# A nanobody against a Post-SET domain-containing protein

A phenylalanine projects from a helix of the target, a Post-SET domain-containing protein from an Actinomycetes bacterium, and meets the CDR3 loop of a nanobody. All the structures and binding effects described here come from computation, not measurement.

Target sequence: MIERKTVGNQVVVDERSARLAANEAVFRAGNELIGKATRGLSDRTEFLCECGDPHCFRRVELSAEEYEAVRSHPARFLVVPGHEDLTAGEVVVEERGQWTVVEKRGGEREIVERSNPRAS

Starting nanobody: DVQLVESGGGSVQAGGSLRLSCAASGRTSDILLMAWFRQAPGKEREFVVAIDVSDGSTSYADSVKGRFTISVDNAKDTVYLQMNSLKPEDTAVYYCAALALYPETLSGFFYWGLGTQVTVSS

The predicted pose of the binder on its target:
């Protein structure tokens, strides 16, 4: 189990969890580009699994509306079922059979919110 | 398919500089994003930097901000990583990565190079 520590009013994330969160954010950035490039061209698009494992080549098929629902929350990520990592400060918030949505809740949330391409 | 070949790795003393290159070949016009990752012995591969090939926007890992700079050539098929103020902690195999989106299938693919070794001595 990953230990969460608080320093003052801030949560500190261990090194492994921080690396995973940064990796997940890259796959999210990739999916943002895929979604932008495919908007209006197809009802369904294959997006990358956002589990953060650089050796994961799995993809998940979503409609544009389903993908936008995931992206509407700055700390949510989509993964292949079973690719969630509950030891890394995330919880399952949706299961759709073909994909799972997780949400970062600990200090990893700050990492992924800081790198959110839709933040402004 | 896209093939990626890294070069420019080597050994350098702490505080020194190296410049890595990653040449893409194949269906390079379909590349949306290029990135560098690194993997130190006994650790998982970690993100270093990415660049959106269309508009040049970049994202850097906190551990390299201010020291590393990514750039692309005019043809958008070669990326460079200028690494300054190198530290022993930067020792790793550096991997180039690219995301391509193929218009005929609307499918995205993430490609990896074979890596280039960077060694920083204290």
């Amino acid at each position: 189990m990953i230990e969460r520590k608080t320093v003052g009013n801030q949560v500190v994330v261990d090194e492994r969890s921080a690396r995973l969160a940064a990796n997940e954010a890259v796959f999210r950035a990739g999916n943002e580009l895929i979604g932008k490039a495919t908007r209006g061209l197809s009802d369904r698009t294959e997006f990358l699994c956002e589990c953060g494992d650089p050796h994961c080549f799995r993809r998940v098929e979503l409609s544009a509306e389903e993908y936008e629902a995931v992206r509407s929350h700055p700390a949510r990520f989509l993964v292949v079922p079973g690719h969630e990592d509950l030891t890394a400060g995330e919880v399952v918030v949706e299961e759709r059979g073909q994909w799972t949505v997780v949400e970062k809740r600990g200090g990893e949330r700050e990492i992924v919110e800081r790198s959110n391409p839709r933040a402004s | 398919d896209v093939q990626l070949v890294e070069s420019g790795g080597g050994s350098v003393q702490a505080g020194g500089s190296l410049r890595l290159s990653c040449a893409a070949s194949g269906r390079t016009s379909d590349i949306l994003l290029m990135a560098w990752f690194r993997q130190a012995p006994g650790k998982e591969r970690e993100f270093v930097v990415a660049i959106d090939v269309s508009d040049g926007s970049t994202s850097y890992a906190d551990s390299v901000k201010g020291r590393f700079t990514i750039s692309v050539d005019n043809a958008k098929d070669t990326v460079y990583l200028q690494m300054n103020s190198l530290k022993p902690e930067d020792t790793a195999v550096y991997y180039c990565a690219a995301l391509a989106l193929y218009p005929e299938t609307l499918s995205g693919f993430f490609y990896w190079g074979l890596g280039t070794q960077v060694t920083v001595s204290s």

Numbering is sequential along each chain, with no antibody scheme. The phenylalanine is target F27, on a helix that also presents V26, G30, L33, I34 and A37. Beside it lie strands bearing target E46, L48 and R59. Each step makes a substitution in the reference, the best nanobody so far.

## CDR3 across the helix and strands

What impact does F110L have on binding strength? Predicted strength falls sharply, and the starting design remains the reference. F110 in CDR3 packs against target F27, whereas the leucine variant has no reliable pose. Leucine is also hydrophobic, so the ring's size and flat shape probably matter.

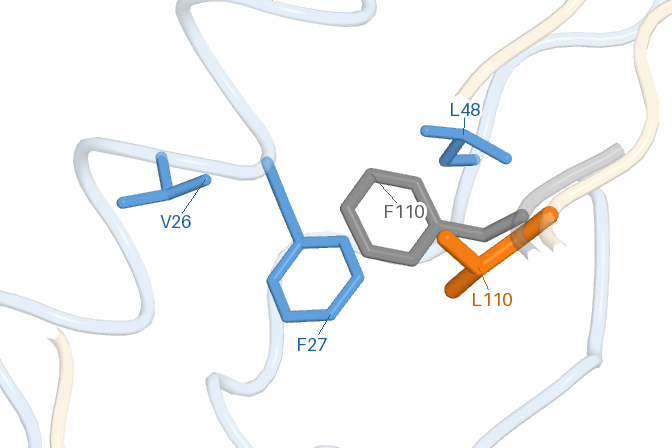
F110L is overlaid on the earlier pose near target V26, F27 and L48, with the old side chain gray, the new one orange and target residues blue. Dashes in these pictures mark polar contacts in a single prediction; the text follows the consensus of the predictions, so the two can differ.

How does G108A change recognition of the target? Predicted recognition improves, making this the new reference. G108 in CDR3 only grazes target I34, E46, L48 and R59. Alanine rests against I34, and its backbone hydrogen-bonds to R59. These gains seem to outweigh losses elsewhere: the salt bridge from binder E44 to target R16, L101's contact with target I34 and S107's hydrogen bond to target E46.

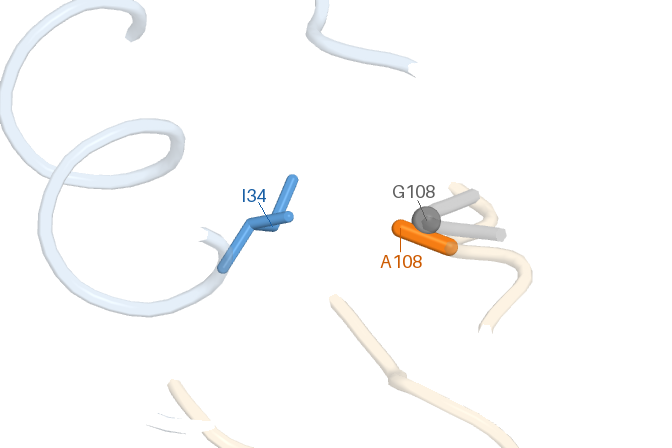
G108A is shown beside target I34.

Does L101I affect binding? It seems to: predicted binding weakens greatly, and the substitution is dropped. L101 in CDR3 lies against target A37 and T38, but with isoleucine the complex cannot be placed confidently. The side chains are isomers, so branching next to the backbone may spoil the fit or the loop's shape.

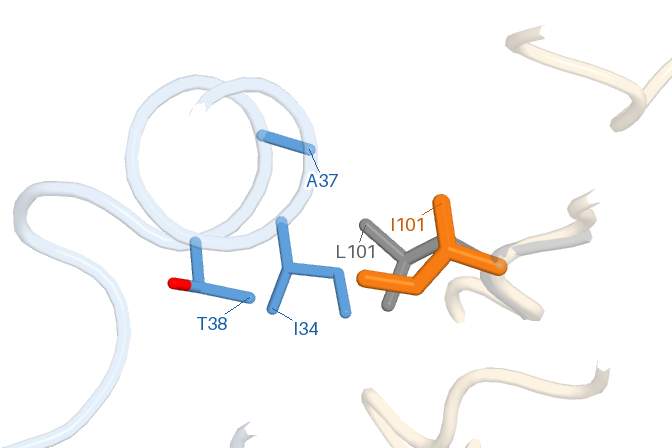
L101I is shown with target I34, A37 and T38.

What does F109D do to binding strength? Computed strength drops steeply, so phenylalanine stays. This CDR3 ring packs against target R59, and no dependable pose emerges without it. Aspartate could in principle pair with arginine, but a nearby opposite charge is apparently no replacement for the ring.

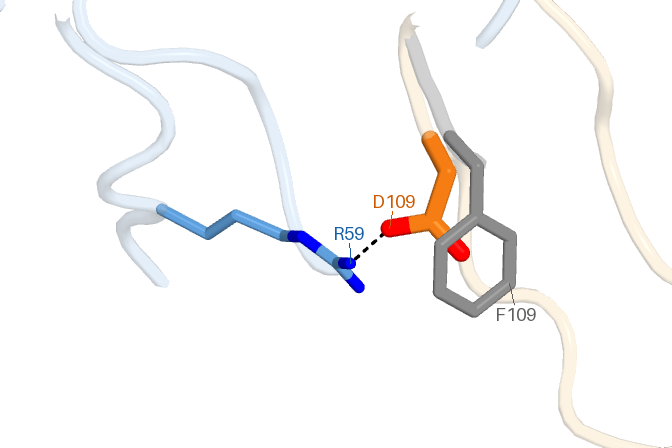
F109D is shown beside target R59.

## CDR1 and CDR3 on either side of target I34

How well is the target recognised after L32G? Predicted recognition suffers badly, and the reference stands. Binder L32 in CDR1 covers target L33, while the glycine variant finds no convincing pose. Glycine removes a hydrophobic contact and loosens the backbone, and either could be responsible.

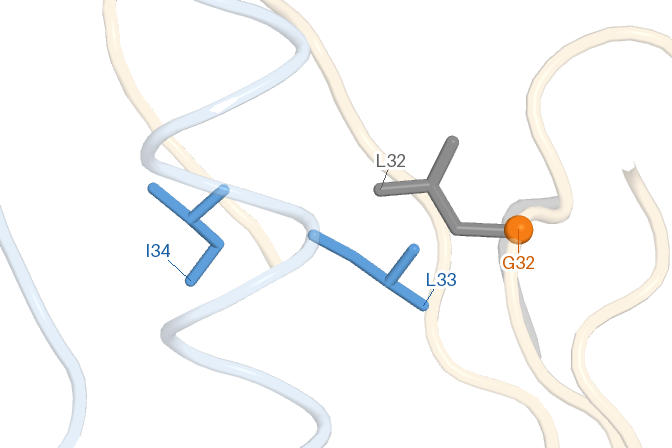
L32G is shown with target L33 and I34.

Does L33S, at the next CDR1 position, alter binding? Modelled binding becomes much weaker, so it is not kept. Binder L33 packs against the target's own L33, which serine scarcely reaches. Binder F110 gains contact with target F57, but this apparently cannot offset placing a small polar group by a hydrophobic surface.

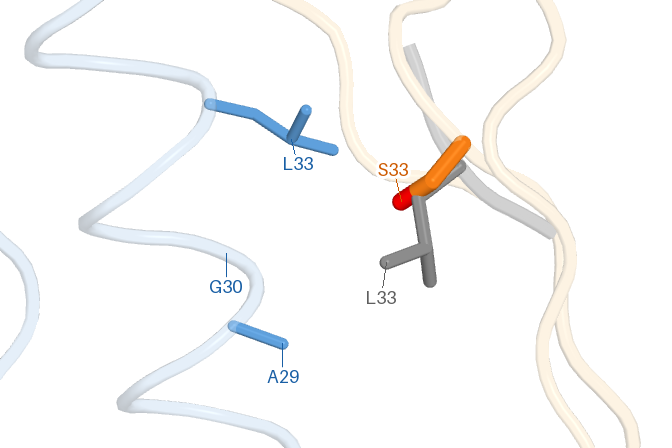
L33S is shown with target A29, G30 and L33.

What is the impact of A108S on binding strength? Predicted strength increases, and serine enters the reference. It keeps alanine's contact with target I34 and the backbone hydrogen bond to target R59, and its hydroxyl adds a bond to that arginine. Binder L99 also reaches target L48. Either addition could contribute.

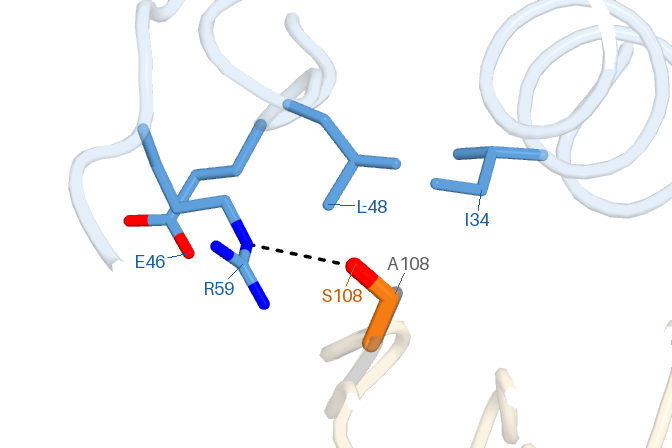
A108S is shown among target I34, E46, L48 and R59.

What effect does L32V have on recognition? Recognition is predicted to be far poorer, and leucine is retained. Valine still touches target L33, but its neighbours rearrange. Binder D52 loses target L33 and L99 loses target I34 and L48, while L101 gains I34 and L106 gains S42. Together with the glycine result, this suggests that position 32 needs leucine's reach.

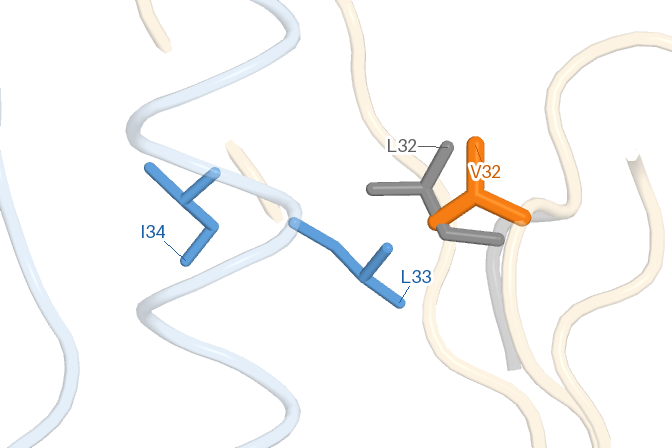
L32V is shown with target L33 and I34.

## CDR3 from the helix end to the strands

Does L106F change how the nanobody binds? It appears to: predicted binding weakens greatly, leaving the reference as it is. L106 in CDR3 touches target L41. Phenylalanine spreads over T38, L41 and S42 and forms a backbone-to-backbone hydrogen bond with target E46. Binder S108 also bonds to that backbone, and F109 settles against target R59. However, L101 loses target A37 and S108 loses its side-chain bond to R59. The larger ring may buy its contacts by displacing the loop.

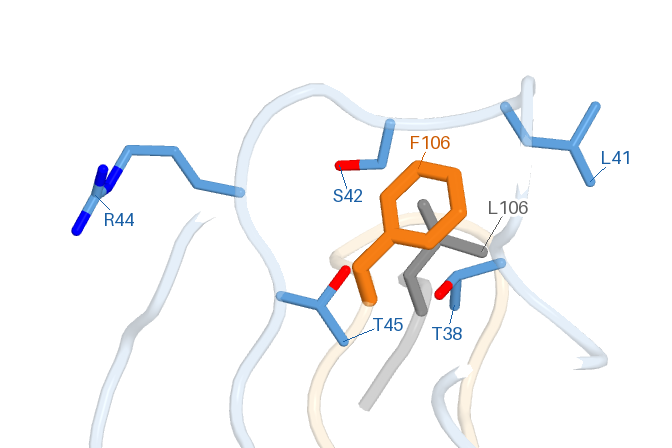
L106F is shown with target T38, L41, S42, R44 and T45.

How does F109P bear on binding strength? Computed strength decreases sharply, and proline is discarded. In this reference F109 only brushes target R59, yet the variant has no trustworthy pose. That faint contact does not explain the loss. Since aspartate also fares badly, the ring may support CDR3 itself.

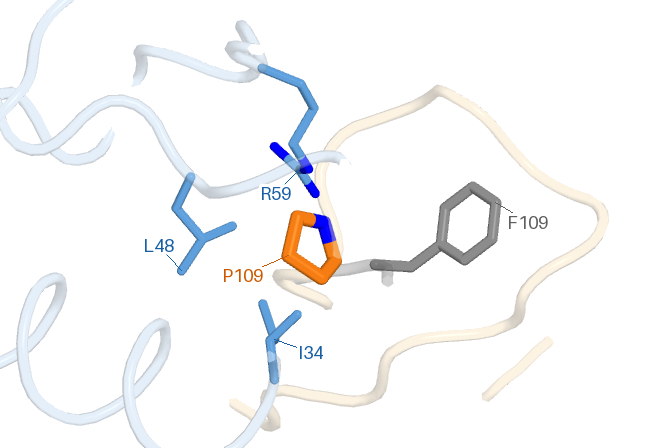
F109P is overlaid on the earlier pose near target I34, L48 and R59.

What happens to recognition with L101S? Modelled recognition suffers heavily, so L101 stays. Leucine packs against target A37 and T38, whereas serine only skims I34 and T38, and the pose shifts. Binder L32 picks up A37, but binder F47 loses packing with target N23, L106 loses L41 and S108 loses its side-chain bond to R59. With isoleucine also disfavored, both bulk and shape seem to count.

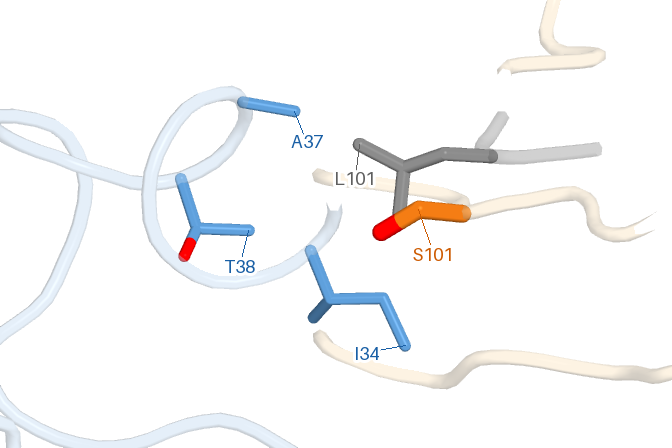
L101S is shown with target I34, A37 and T38.

Does P103R influence binding? It seems to: predicted binding improves, and the variant becomes the reference. P103 in CDR3 has no consistent contact with the target, and arginine merely grazes target A37. The contacts do not account for the gain, though removing proline could free the loop's backbone.

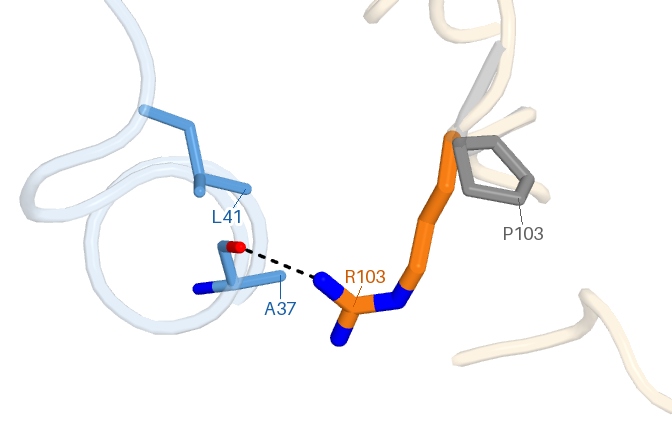
P103R is shown near target A37 and L41.

## The helix face and its border with the strands

What impact does A50F have on binding strength? Predicted strength is essentially unaffected, and alanine is kept. A50 in CDR2 hardly reaches target V26, while phenylalanine packs against V26 and A29. There seems to be room for a ring here, but the added contact brings no clear benefit.

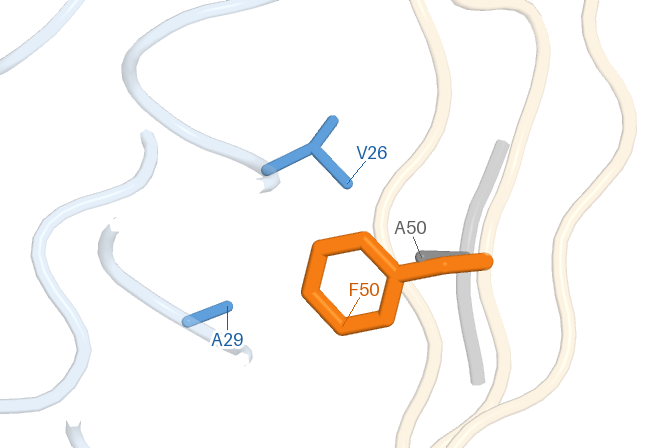
A50F is shown with target V26 and A29.

How does S108W affect recognition? Predicted recognition improves, and tryptophan joins the reference. It preserves serine's contact with target I34 and the backbone bond to R59, and also packs against target E46, F47, L48, F57 and R59. Binder F37 gains target F27 and F110 gains F57, while binder L33 loses A29. The broad indole probably fills space between helix and strands that smaller residues leave open.

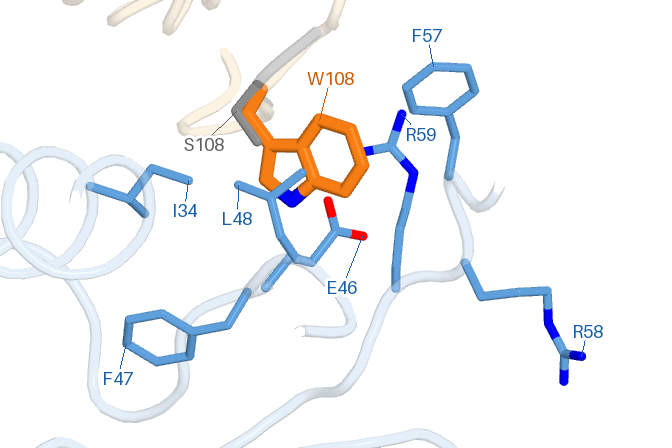
S108W is shown among target I34, E46, F47, L48, F57, R58 and R59.

Does L99N make a difference to binding? It appears to: computed binding is far weaker, and the reference is unchanged. L99 in CDR3 contacts target G30, I34 and L48, but the asparagine variant yields no credible pose. Asparagine is similar in size, so the likely problem is a polar amide on a surface offering few hydrogen-bond partners.

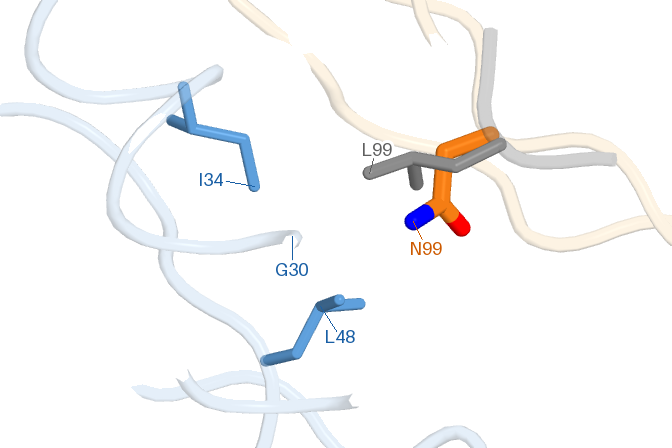
L99N is shown with target G30, I34 and L48.

What does W108A do to binding strength? Predicted strength decreases, so tryptophan stays. Alanine holds on to target I34 and the backbone bond to R59 but gives up the packing against target E46, F47, L48, F57 and R59. Binder F37 also loses target F27, although F109 regains R59. With the backbone bond common to both, tryptophan's advantage seems to lie in its side chain.

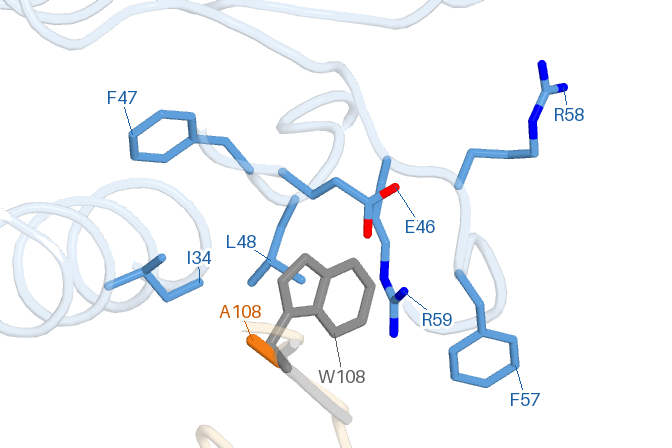
W108A is shown among target I34, E46, F47, L48, F57, R58 and R59.

How does R103S change recognition? Predicted recognition looks much the same, and arginine remains. It lightly touches target A37 and L41, while serine makes no lasting contact. Binder F37 loses target F27, and R45 loses its backbone bond to target N23, without evident cost. The earlier gain at this position may therefore owe more to losing proline than to adding arginine.

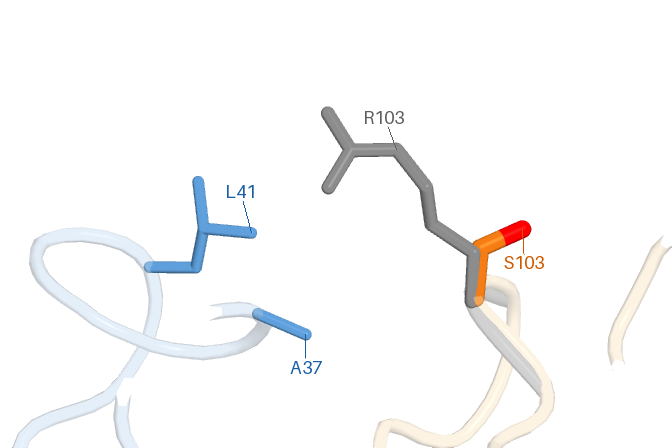
R103S is shown near target A37 and L41.

## The whole interface

The best design carries P103R and G108W, the latter reached through alanine and serine. It is predicted to bind far better than the starting nanobody, with a confidently modelled interface.

Final nanobody: DVQLVESGGGSVQAGGSLRLSCAASGRTSDILLMAWFRQAPGKEREFVVAIDVSDGSTSYADSVKGRFTISVDNAKDTVYLQMNSLKPEDTAVYYCAALALYRETLSWFFYWGLGTQVTVSS

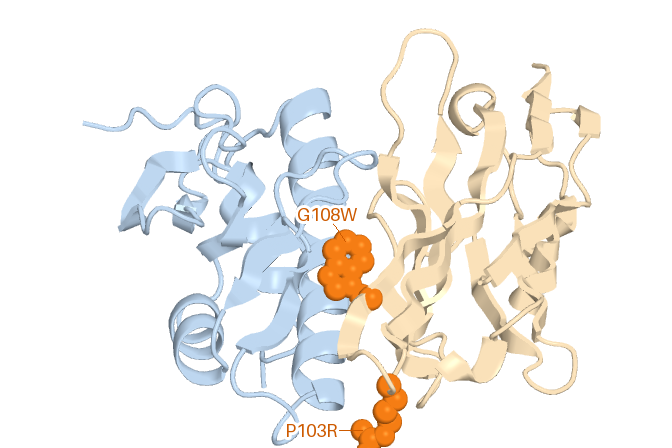
The final complex is shown with the target pale blue, the nanobody pale orange and the side chains that differ from the start as orange spheres.

The predictions favor close-fitting hydrophobic side chains along the target's helix: binder L32 and L33 over target L33, L99 against G30, I34 and L48, L101 against A37 and T38, and L106 by L41. They also favor aromatic residues near the strands: F110 against target F27 and F57, F109 despite its light contact, and W108 spanning from target I34 to R59. In the model, framework residues F37, F47 and W112 extend the packing, and binder K43 and D62 form salt bridges with target E15 and R114, though no step tests these.

Position 50 accepts alanine or phenylalanine, and position 103 does better with arginine than proline, with serine about equal to arginine. The predictions argue against shrinking the leucines, making them polar, branching position 101 next to the backbone, enlarging position 106 to phenylalanine, or giving up the rings at positions 108 to 110.